A binder for this site on the pyrimidine/purine nucleoside phosphorylase of Leptonema illini must satisfy two kinds of chemistry at once. The target's strands present aromatic and sulfur-containing side chains, which favor contact away from water, while charged residues among and beside them need water or a polar partner. Here the binder is a nanobody. All structures and effects on binding are computed estimates, and none has been tested in the laboratory.

Target sequence: MEHFDNVRLVPKANIYDGGKCVSHTFYSEDWKKKTAGVMFPATHHFNTEEPERMDVIEGQCRVRLAGETDWKEYQKGEFFDVPGHSSFDIEIIETMHYICHFG

Starting nanobody: QVQLQESGGGLVQAGGSLRLSCAASGTILSEHDTGWYRQAPGKERELVAGIESDGYTYYADSVKGRFTISRDNAKNTVYLQMNSLKPEDTAVYYCAVDMWPEGDPFALKKYWGQGTQVTVSS

Here is the predicted structure of the unmutated complex.
């Protein structure tokens, strides 16, 4: 399980969709923006501008990237990448803890 | 539309000073995180300094104690005061603002200026 030392953590939480997605922004030693978040069971459509990696820390989801017809499942210890200028659909099957890496 | 315009670059001797400006339109810089980045020939763009919406500032180790980032909210402008300049500070300097559309936690967009050249001669 990945741990981050010596981070700059933004104390104000980001809260989306009535609390179904919550996160905190933080920066590790590479100064790149990351979020540590939780998504509760729901289905979402999200957009990207920069490429992003989603590490699944706990829980379970399935994801369908833009242009794909089939869903792929992901669970603890797995990850998926989303291209920049794109989108994805995500269904949270079990409350998902994640790390999002931007850029 | 968001536009960032850097100015204040130029040629300076080692030990000298420059002040870079980044004037913004189409966004209010005090509502977002703004940073200065630099890119030397053949190298990747790197963060130099940043200022958060609440005024918190941070710096790359290579410039700490020499560079100061600040913001003038009335002019919607972010500055980089560069003192004790060294030849290794030679680069194109860019400002950037991170903007986050409401309702989408993954749609972070970074807007960049055109860059201003800083050349430090020995």
């Amino acid at each position: 399980m990945e741990h981050f030392d010596n981070v700059r953590l933004v104390p104000k939480a980001n809260i989306y969709d009535g609390g179904k997605c919550v996160s905190h922004t933080f920066y590790s030693e590479d100064w790149k923006k990351k979020t540590a978040g939780v998504m509760f069971p729901a289905t979402h459509h999200f957009n990207t501008e920069e490429p992003e990696r989603m590490d699944v820390i706990e829980g379970q989801c399935r994801v369908r990237l833009a242009g794909e017809t089939d869903w792929k499942e992901y669970q603890k210890g797995e990850f998926f990448d989303v291209p920049g200028h794109s989108s994805f659909d995500i269904e949270i099957i079990e409350t998902m803890h994640y790390i999002c890496h931007f850029g | 539309q968001v536009q960032l315009q850097e100015s204040g670059g130029g040629l300076v001797q080692a030990g000298g000073s420059l002040r870079l400006s980044c004037a913004a339109s189409g966004t209010i810089l005090s509502e977002h995180d703004t940073g200065w980045y630099r890119q030397a020939p053949g190298k990747e763009r790197e963060l130099v300094a940043g200022i958060e919406s609440d005024g918190y500032t941070y710096y790359a180790d290579s410039v700490k104690g020499r560079f100061t980032i600040s913001r003038d909210n009335a002019k919607n402008t972010v500055y980089l005061q560069m003192n004790s300049l060294k030849p290794e500070d030679t680069a194109v300097y860019y400002c950037a603002v991170d903007m986050w559309p409401e309702g989408d936690p993954f749609a972070l967009k970074k807007y960049w200026g055109q860059g201003t050249q800083v050349t430090v001669s020995s």

Residues are numbered sequentially along each chain, without an antibody numbering scheme. At the outset, the nanobody's CDR3 loop lies against the target's Phe46, Asn47 and Phe102, CDR2 meets the target's Arg8 and Trp31, and the binder's Asp33 and Asp98 pair with the target's Lys33. Each mutant is built from and compared with the working design, the best one so far.

## Position 100

W100F improves predicted binding. The binder's Trp100, in CDR3, lies against the target's Lys33 and Phe102, whereas phenylalanine keeps only the Phe102 contact. The smaller ring may fit more comfortably, although the contacts alone do not explain the gain. W100F enters the working design.

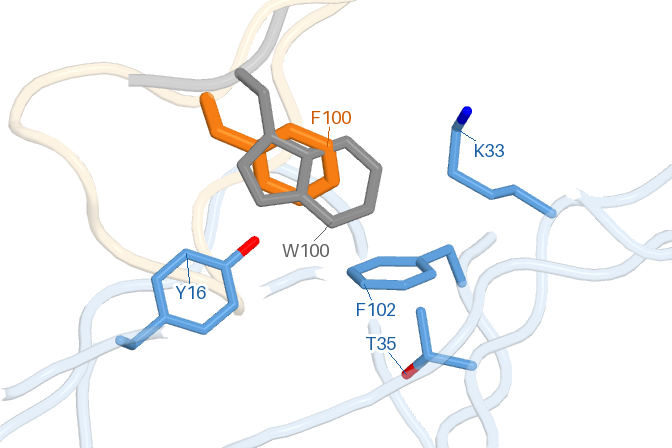
W100F, with the old side chain in gray, the new one in orange, and the target's Tyr16, Lys33, Thr35 and Phe102 in blue. Throughout, dashed lines are the polar contacts of just the one model drawn; only those that persist from model to model count as bonds in the text.

## Positions 52 and 106

E52L/F106H reduces predicted binding. In CDR2, the binder's Glu52 gives up its salt bridge to the target's Arg8, and leucine rests on the target's Tyr27. In CDR3, Phe106 had filled a hydrophobic pocket formed by the target's Met39, Phe46, Met54, Phe88, Tyr98 and Cys100. Histidine hydrogen-bonds to the target's Glu52 but loses Met39, Tyr98 and Cys100. Either mutation could be responsible, and neither is kept.

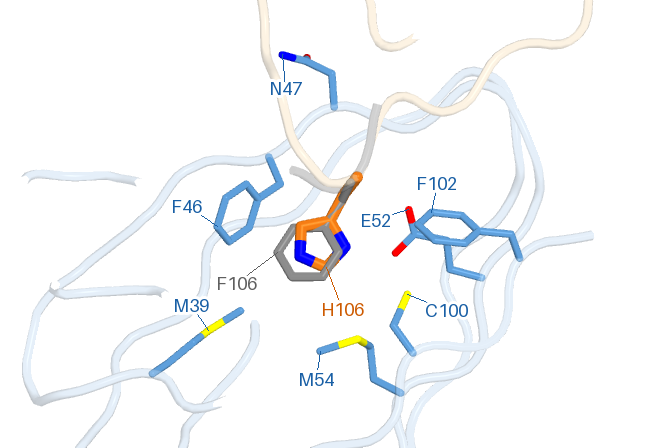
F106H among the target's Met39, Phe46, Glu52, Met54 and Cys100.

## Positions 52 and 58

The E52Q/Y58F mutant is less likely to bind, by the model. The binder's Gln52 replaces the salt bridge to the target's Arg8 with a hydrogen bond and touches Tyr27 and Trp31. Nearby in CDR2, Phe58 keeps tyrosine's contact with the target's Trp31 but exchanges Arg8 for Asp30. The binder's Asp54 now pairs with Arg8, yet this rearranged network is set aside.

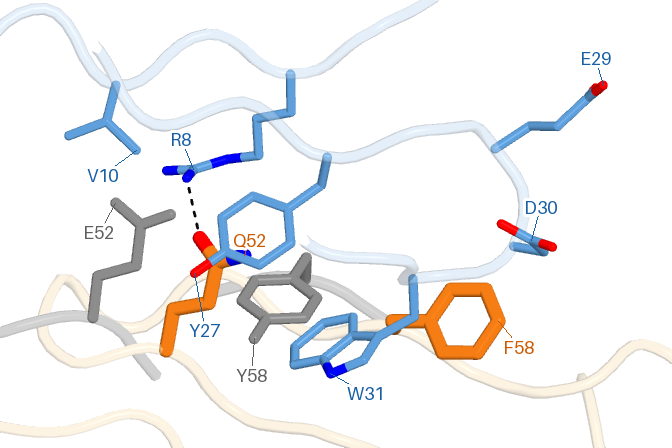
E52Q/Y58F beside the target's Arg8, Tyr27, Asp30 and Trp31.

## Position 98

With D98E, the nanobody is expected to be a weaker binder. Glutamate preserves this CDR3 residue's salt bridge to the target's Lys33 but loses aspartate's close packing against it. The extra methylene probably suits the spacing less well, so the working design retains Asp98.

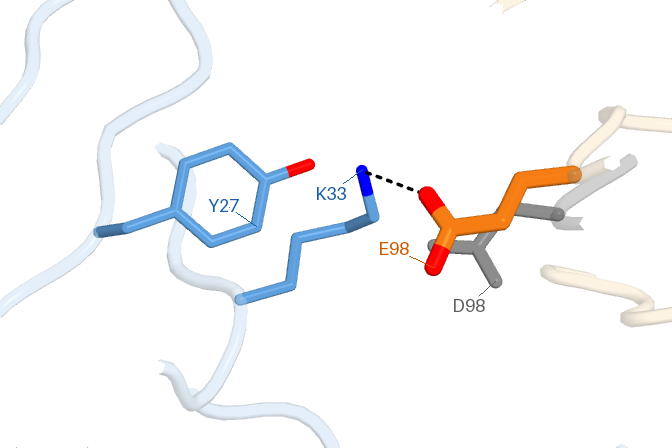
D98E with the target's Tyr27 and Lys33.

## Positions 104 and 106

D104W/F106W sharply reduces predicted binding, and the model finds no reliable placement for the nanobody. The binder's Asp104 had hydrogen-bonded to the target's Asn47, including its backbone, while Phe106 occupied the pocket. Two bulky indoles may overcrowd this region, but their effects cannot be separated. Both are discarded.

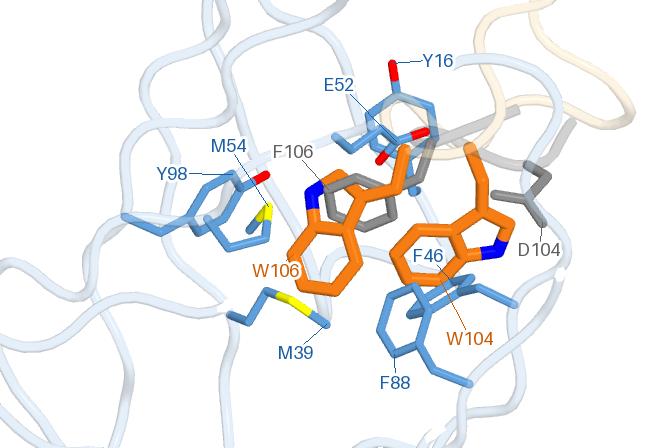
D104W/F106W with the target's Tyr16, Met39, Phe46, Met54 and Phe88.

## Position 52

E52L alone leaves predicted binding essentially unchanged and is not adopted. Leucine again trades the salt bridge with the target's Arg8 for contact with Tyr27. The binder's Asp54 takes up Arg8 and its Asp33 hydrogen-bonds to Tyr27, which may compensate. This result points to F106H as the likely liability in E52L/F106H.

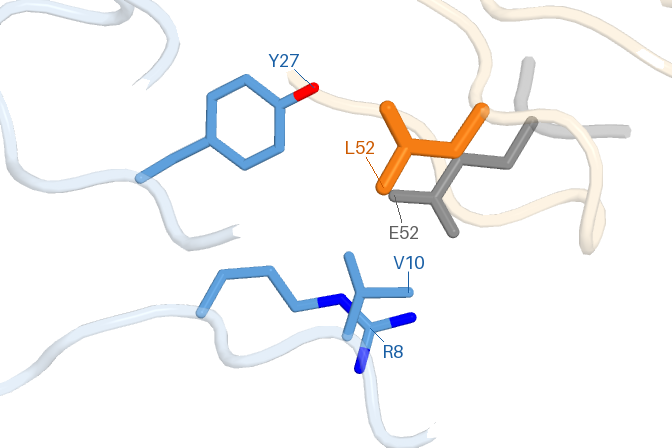
E52L near the target's Arg8, Val10 and Tyr27.

## Positions 105 and 108

For P105R/L108F, binding is far less likely, by the model, and no dependable complex emerges. In CDR3, Pro105 had rested on the target's Tyr16 and Phe46, and Leu108 on its Lys33 and Phe102. Arginine removes proline's backbone constraint and brings charge to an aromatic surface, while phenylalanine adds bulk. Either might disrupt the loop, and the pair is dropped.

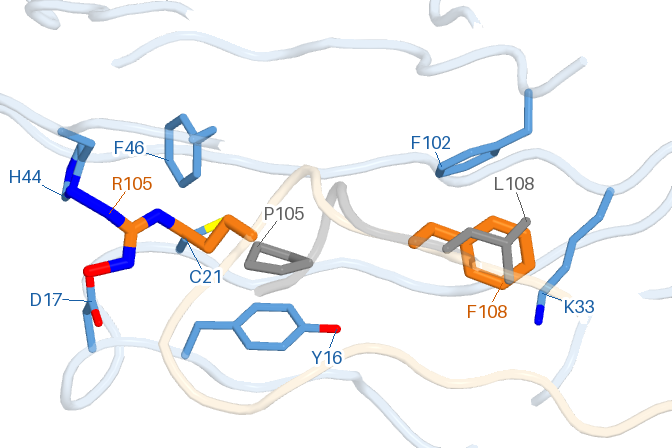
P105R/L108F with the target's Tyr16, Lys33, Phe46 and Phe102.

## Positions 103 and 104

G103F/D104S is expected to be a much weaker binder, with its position on the target unresolved. The binder's Gly103 only grazes the target's Tyr16, but glycine can adopt backbone angles unfavorable to phenylalanine. Serine, meanwhile, may be too short to reproduce Asp104's hydrogen bonds to the target's Asn47. The working design takes neither mutation.

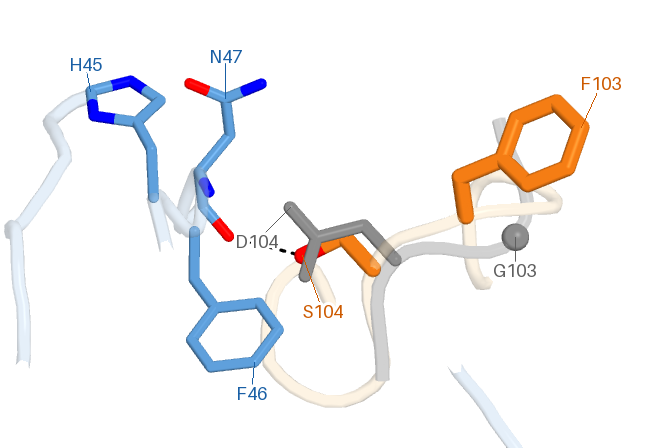
G103F/D104S beside the target's His45, Phe46 and Asn47.

## Positions 34 and 104

Predicted binding improves with T34V/D104N. In CDR1, Thr34 had no persistent target contact, and valine just brushes the target's Trp31. Asn104 keeps the hydrogen bond to the backbone of the target's Asn47 but loses aspartate's other contacts with Asn47 and Phe46. Elsewhere, the binder's Asp33 gains contacts with the target's Tyr27 and Trp31, while Ala107 loses a backbone hydrogen bond to Asn47. A neutral amide may be easier to shield from water than a carboxylate, but neither mutation can be credited alone. Both are carried forward.

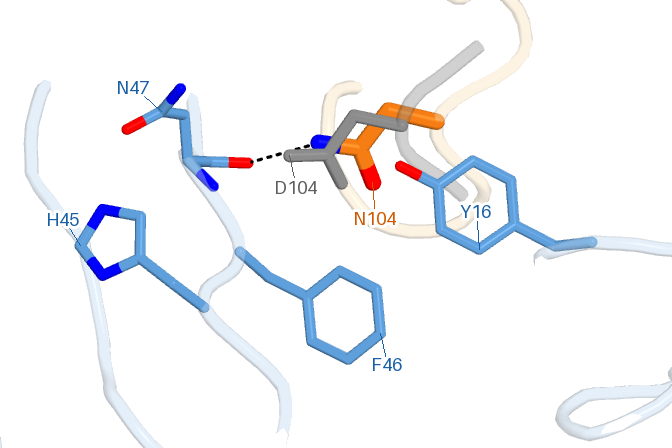
D104N near the target's Tyr16, His45, Phe46 and Asn47.

## Positions 101 and 107

P101L/A107G is more likely to bind, by the model. Leu101 reaches the target's Asn47, where proline made no lasting contact. Gly107, like alanine, touches the target only lightly. The binder's Asn104, Pro105 and Phe106 gain contacts with the target's Phe46, Cys21 and Phe88, respectively, although Phe106 leaves Cys21. Together, the mutations may give CDR3 the freedom to settle more closely, and both join the working design.

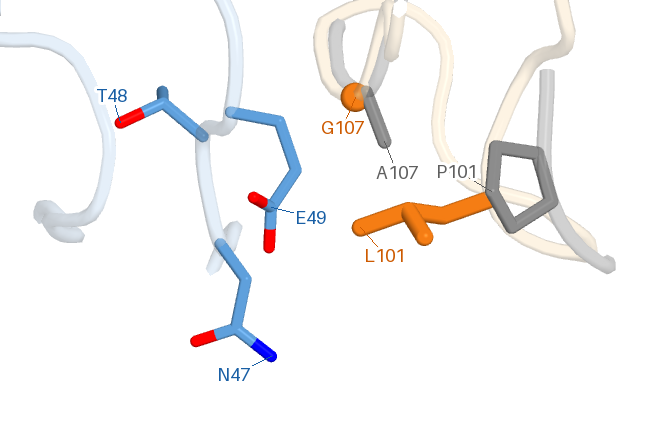
P101L/A107G alongside the target's Asn47, Thr48 and Glu49.

## Position 104

N104S greatly reduces predicted binding. The binder's Asn104 lies against the target's Phe46 and hydrogen-bonds to the Asn47 backbone, whereas serine makes only glancing contacts. Aspartate and asparagine both form that bond, suggesting that reach matters as well as polarity. Asn104 stays.

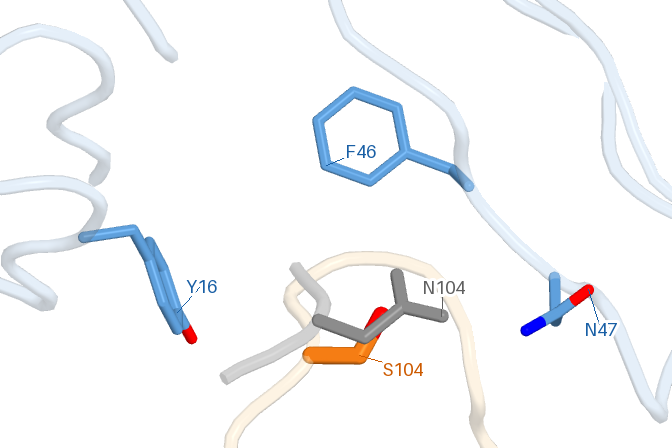
N104S with the target's Tyr16, Phe46 and Asn47.

## Positions 52 and 58

E52Y/Y58D is expected to be a far weaker binder. The binder's Tyr52 touches the target's Arg8 and Tyr27 but loses glutamate's salt bridge and its hydrogen bond to the target's Trp31. Asp58 still meets Trp31, yet replaces an aromatic ring with negative charge near the target's Asp30, which may be repulsive. The individual costs are unknown, and both mutations are rejected.

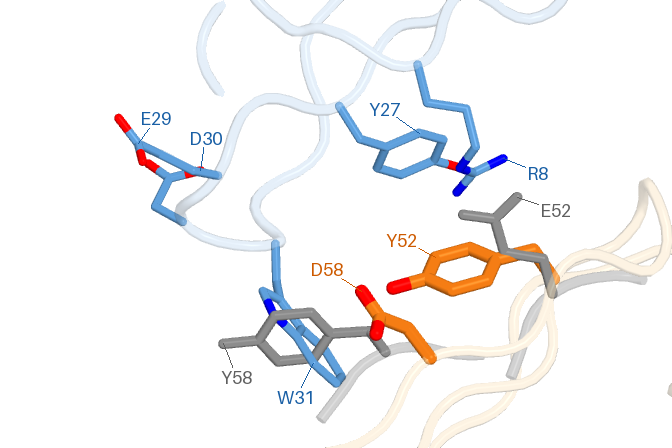
E52Y/Y58D near the target's Arg8, Tyr27, Asp30 and Trp31.

## Positions 58 and 106

Y58F/F106H lowers predicted binding. The binder's Phe58 preserves tyrosine's contacts with the target's Asp30 and Trp31. His106 again hydrogen-bonds to the target's Glu52 while losing Tyr98 and Cys100. A polar ring probably fills the pocket less effectively, though Y58F may also contribute. The working design is unchanged.

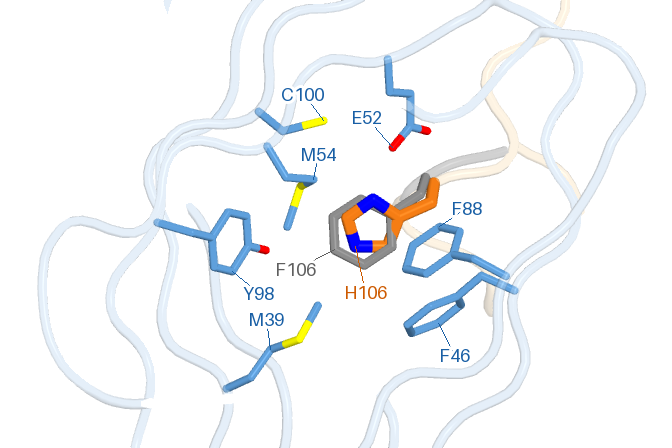
F106H among the target's Met39, Phe46, Glu52, Phe88, Tyr98 and Cys100.

## Position 56

After Y56F, the nanobody is much less likely to bind, by the model. This CDR2 ring keeps its contact with the target's Arg8 and adds Trp31. However, the binder's Asp33 loses its packing against the target's Tyr27 and Trp31, and the binder's Glu52 loses its hydrogen bond to Trp31. Removing the hydroxyl may shift neighboring residues, although the size of the loss is hard to explain. Tyr56 is retained.

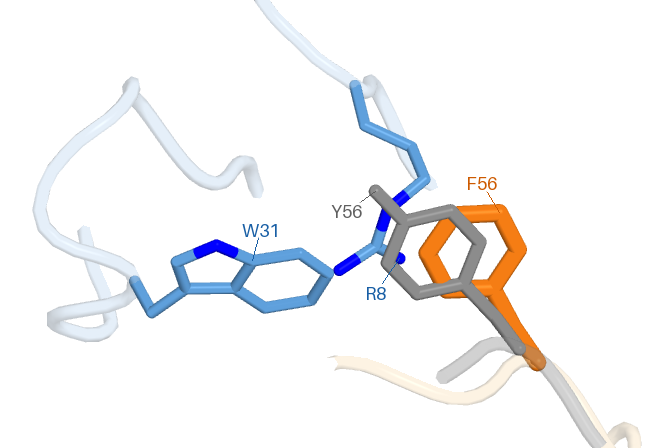
Y56F beside the target's Arg8 and Trp31.

## Position 52

E52N reduces predicted binding and is not kept. The binder's Asn52 still touches the target's Tyr27 and Trp31, but it no longer hydrogen-bonds to Trp31, and a hydrogen bond replaces the Arg8 salt bridge. The binder's Asp98 also separates from the target's Lys33. Since leucine was tolerated earlier, this wider disturbance may matter more than the missing charge.

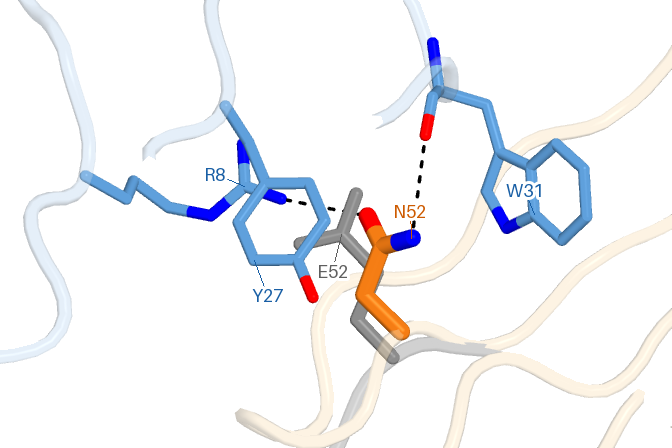
E52N near the target's Arg8, Tyr27 and Trp31, with the old binder superimposed on the new pose.

## Position 107

G107S is expected to be a much weaker binder. Serine adds only faint contacts with the target's Thr48 and Glu49 to those glycine makes with its Asn47 and Glu52, so the contacts leave the loss unexplained. Because alanine served in earlier designs, the hydroxyl or the current loop shape may be at fault. Gly107 remains.

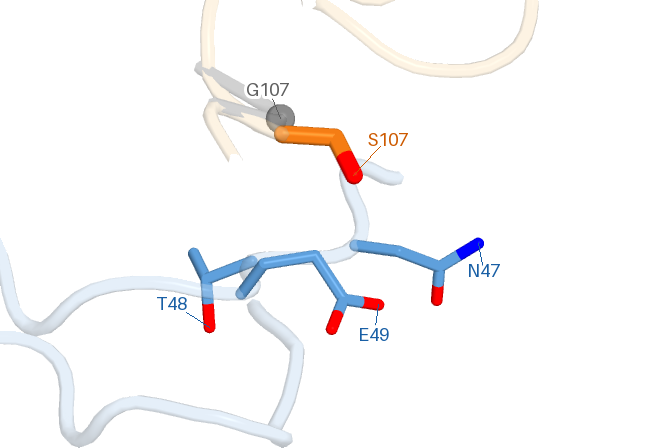
G107S alongside the target's Asn47, Thr48 and Glu49.

## Positions 50 and 100

Predicted binding falls steeply with G50R/F100Y. In CDR2, arginine replaces a glycine that skims the target's Trp31, reaching Tyr27 and hydrogen-bonding to the Trp31 backbone. Yet the binder's Asp33 loses its packing on both rings, and its Glu52 loses the hydrogen bond to Trp31. Tyr100 keeps the target's Phe102 but loses Lys33, which Phe100 touches in the working design. Crowding by arginine is plausible but not isolated, and neither mutation is adopted.

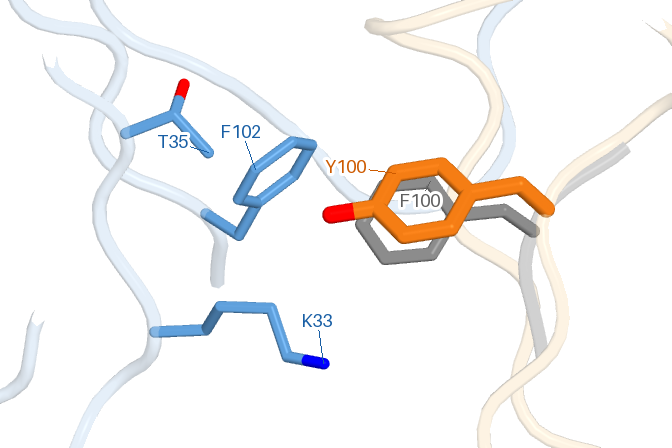
F100Y with the target's Lys33, Thr35 and Phe102.

## Positions 100 and 106

F100Q/F106M is far less likely to bind, by the model. The binder's Gln100 loses the target's Lys33 and scarcely reaches Phe102. Met106 retains the target's Phe46, Met54 and Phe88 but loses Met39, Tyr98 and Cys100. Flexible chains apparently cover these surfaces less well than rings, though the blame cannot be apportioned. Both phenylalanines stay.

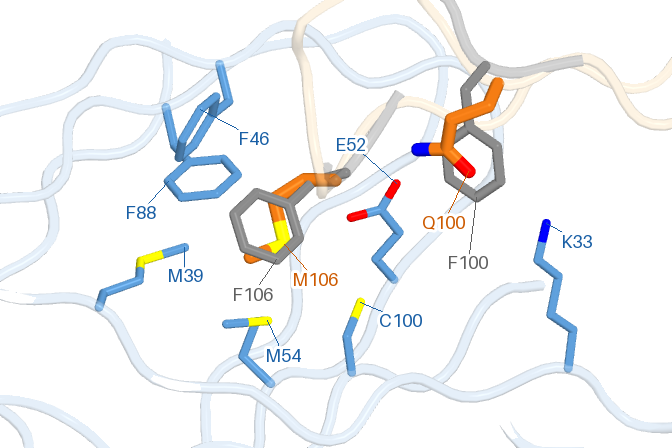
F100Q/F106M with the target's Lys33, Met39, Phe46, Met54, Phe88 and Cys100.

## What the target favors

The best design carries T34V/W100F/P101L/D104N/A107G. It has a confidently modeled interface and is expected to be a much stronger binder than the starting nanobody.

Final nanobody: QVQLQESGGGLVQAGGSLRLSCAASGTILSEHDVGWYRQAPGKERELVAGIESDGYTYYADSVKGRFTISRDNAKNTVYLQMNSLKPEDTAVYYCAVDMFLEGNPFGLKKYWGQGTQVTVSS

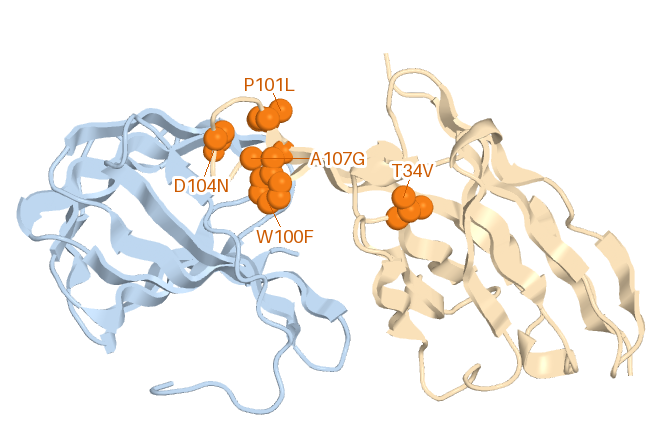
The final complex, with the target in pale blue, the binder in pale orange, and side chains that differ from the start as orange spheres.

The predictions favor an interface centered on CDR3, with the binder's Phe106 filling the hydrophobic pocket and Phe100 against the target's Lys33 and Phe102. The binder's Pro105 and Leu108 provide compact nonpolar contacts. Position 104 suits a polar side chain able to reach the backbone of the target's Asn47, and the best design combines asparagine there with Val34, Leu101 and Gly107.

Around this core, the model favors the binder's Asp33 and Asp98 at the target's Lys33, with Tyr56 and Tyr58 along the target's Arg8 and Trp31. The binder's Glu52 links those two residues, although leucine was comparable in an earlier design.

The clearest mutations to avoid, by the predictions, are serine at 104 or 107, phenylalanine at 56, glutamate at 98 and asparagine at 52. Replacing Phe106 or adding bulk at 50 or 103–108 also looks unfavorable, though that evidence comes largely from paired mutations.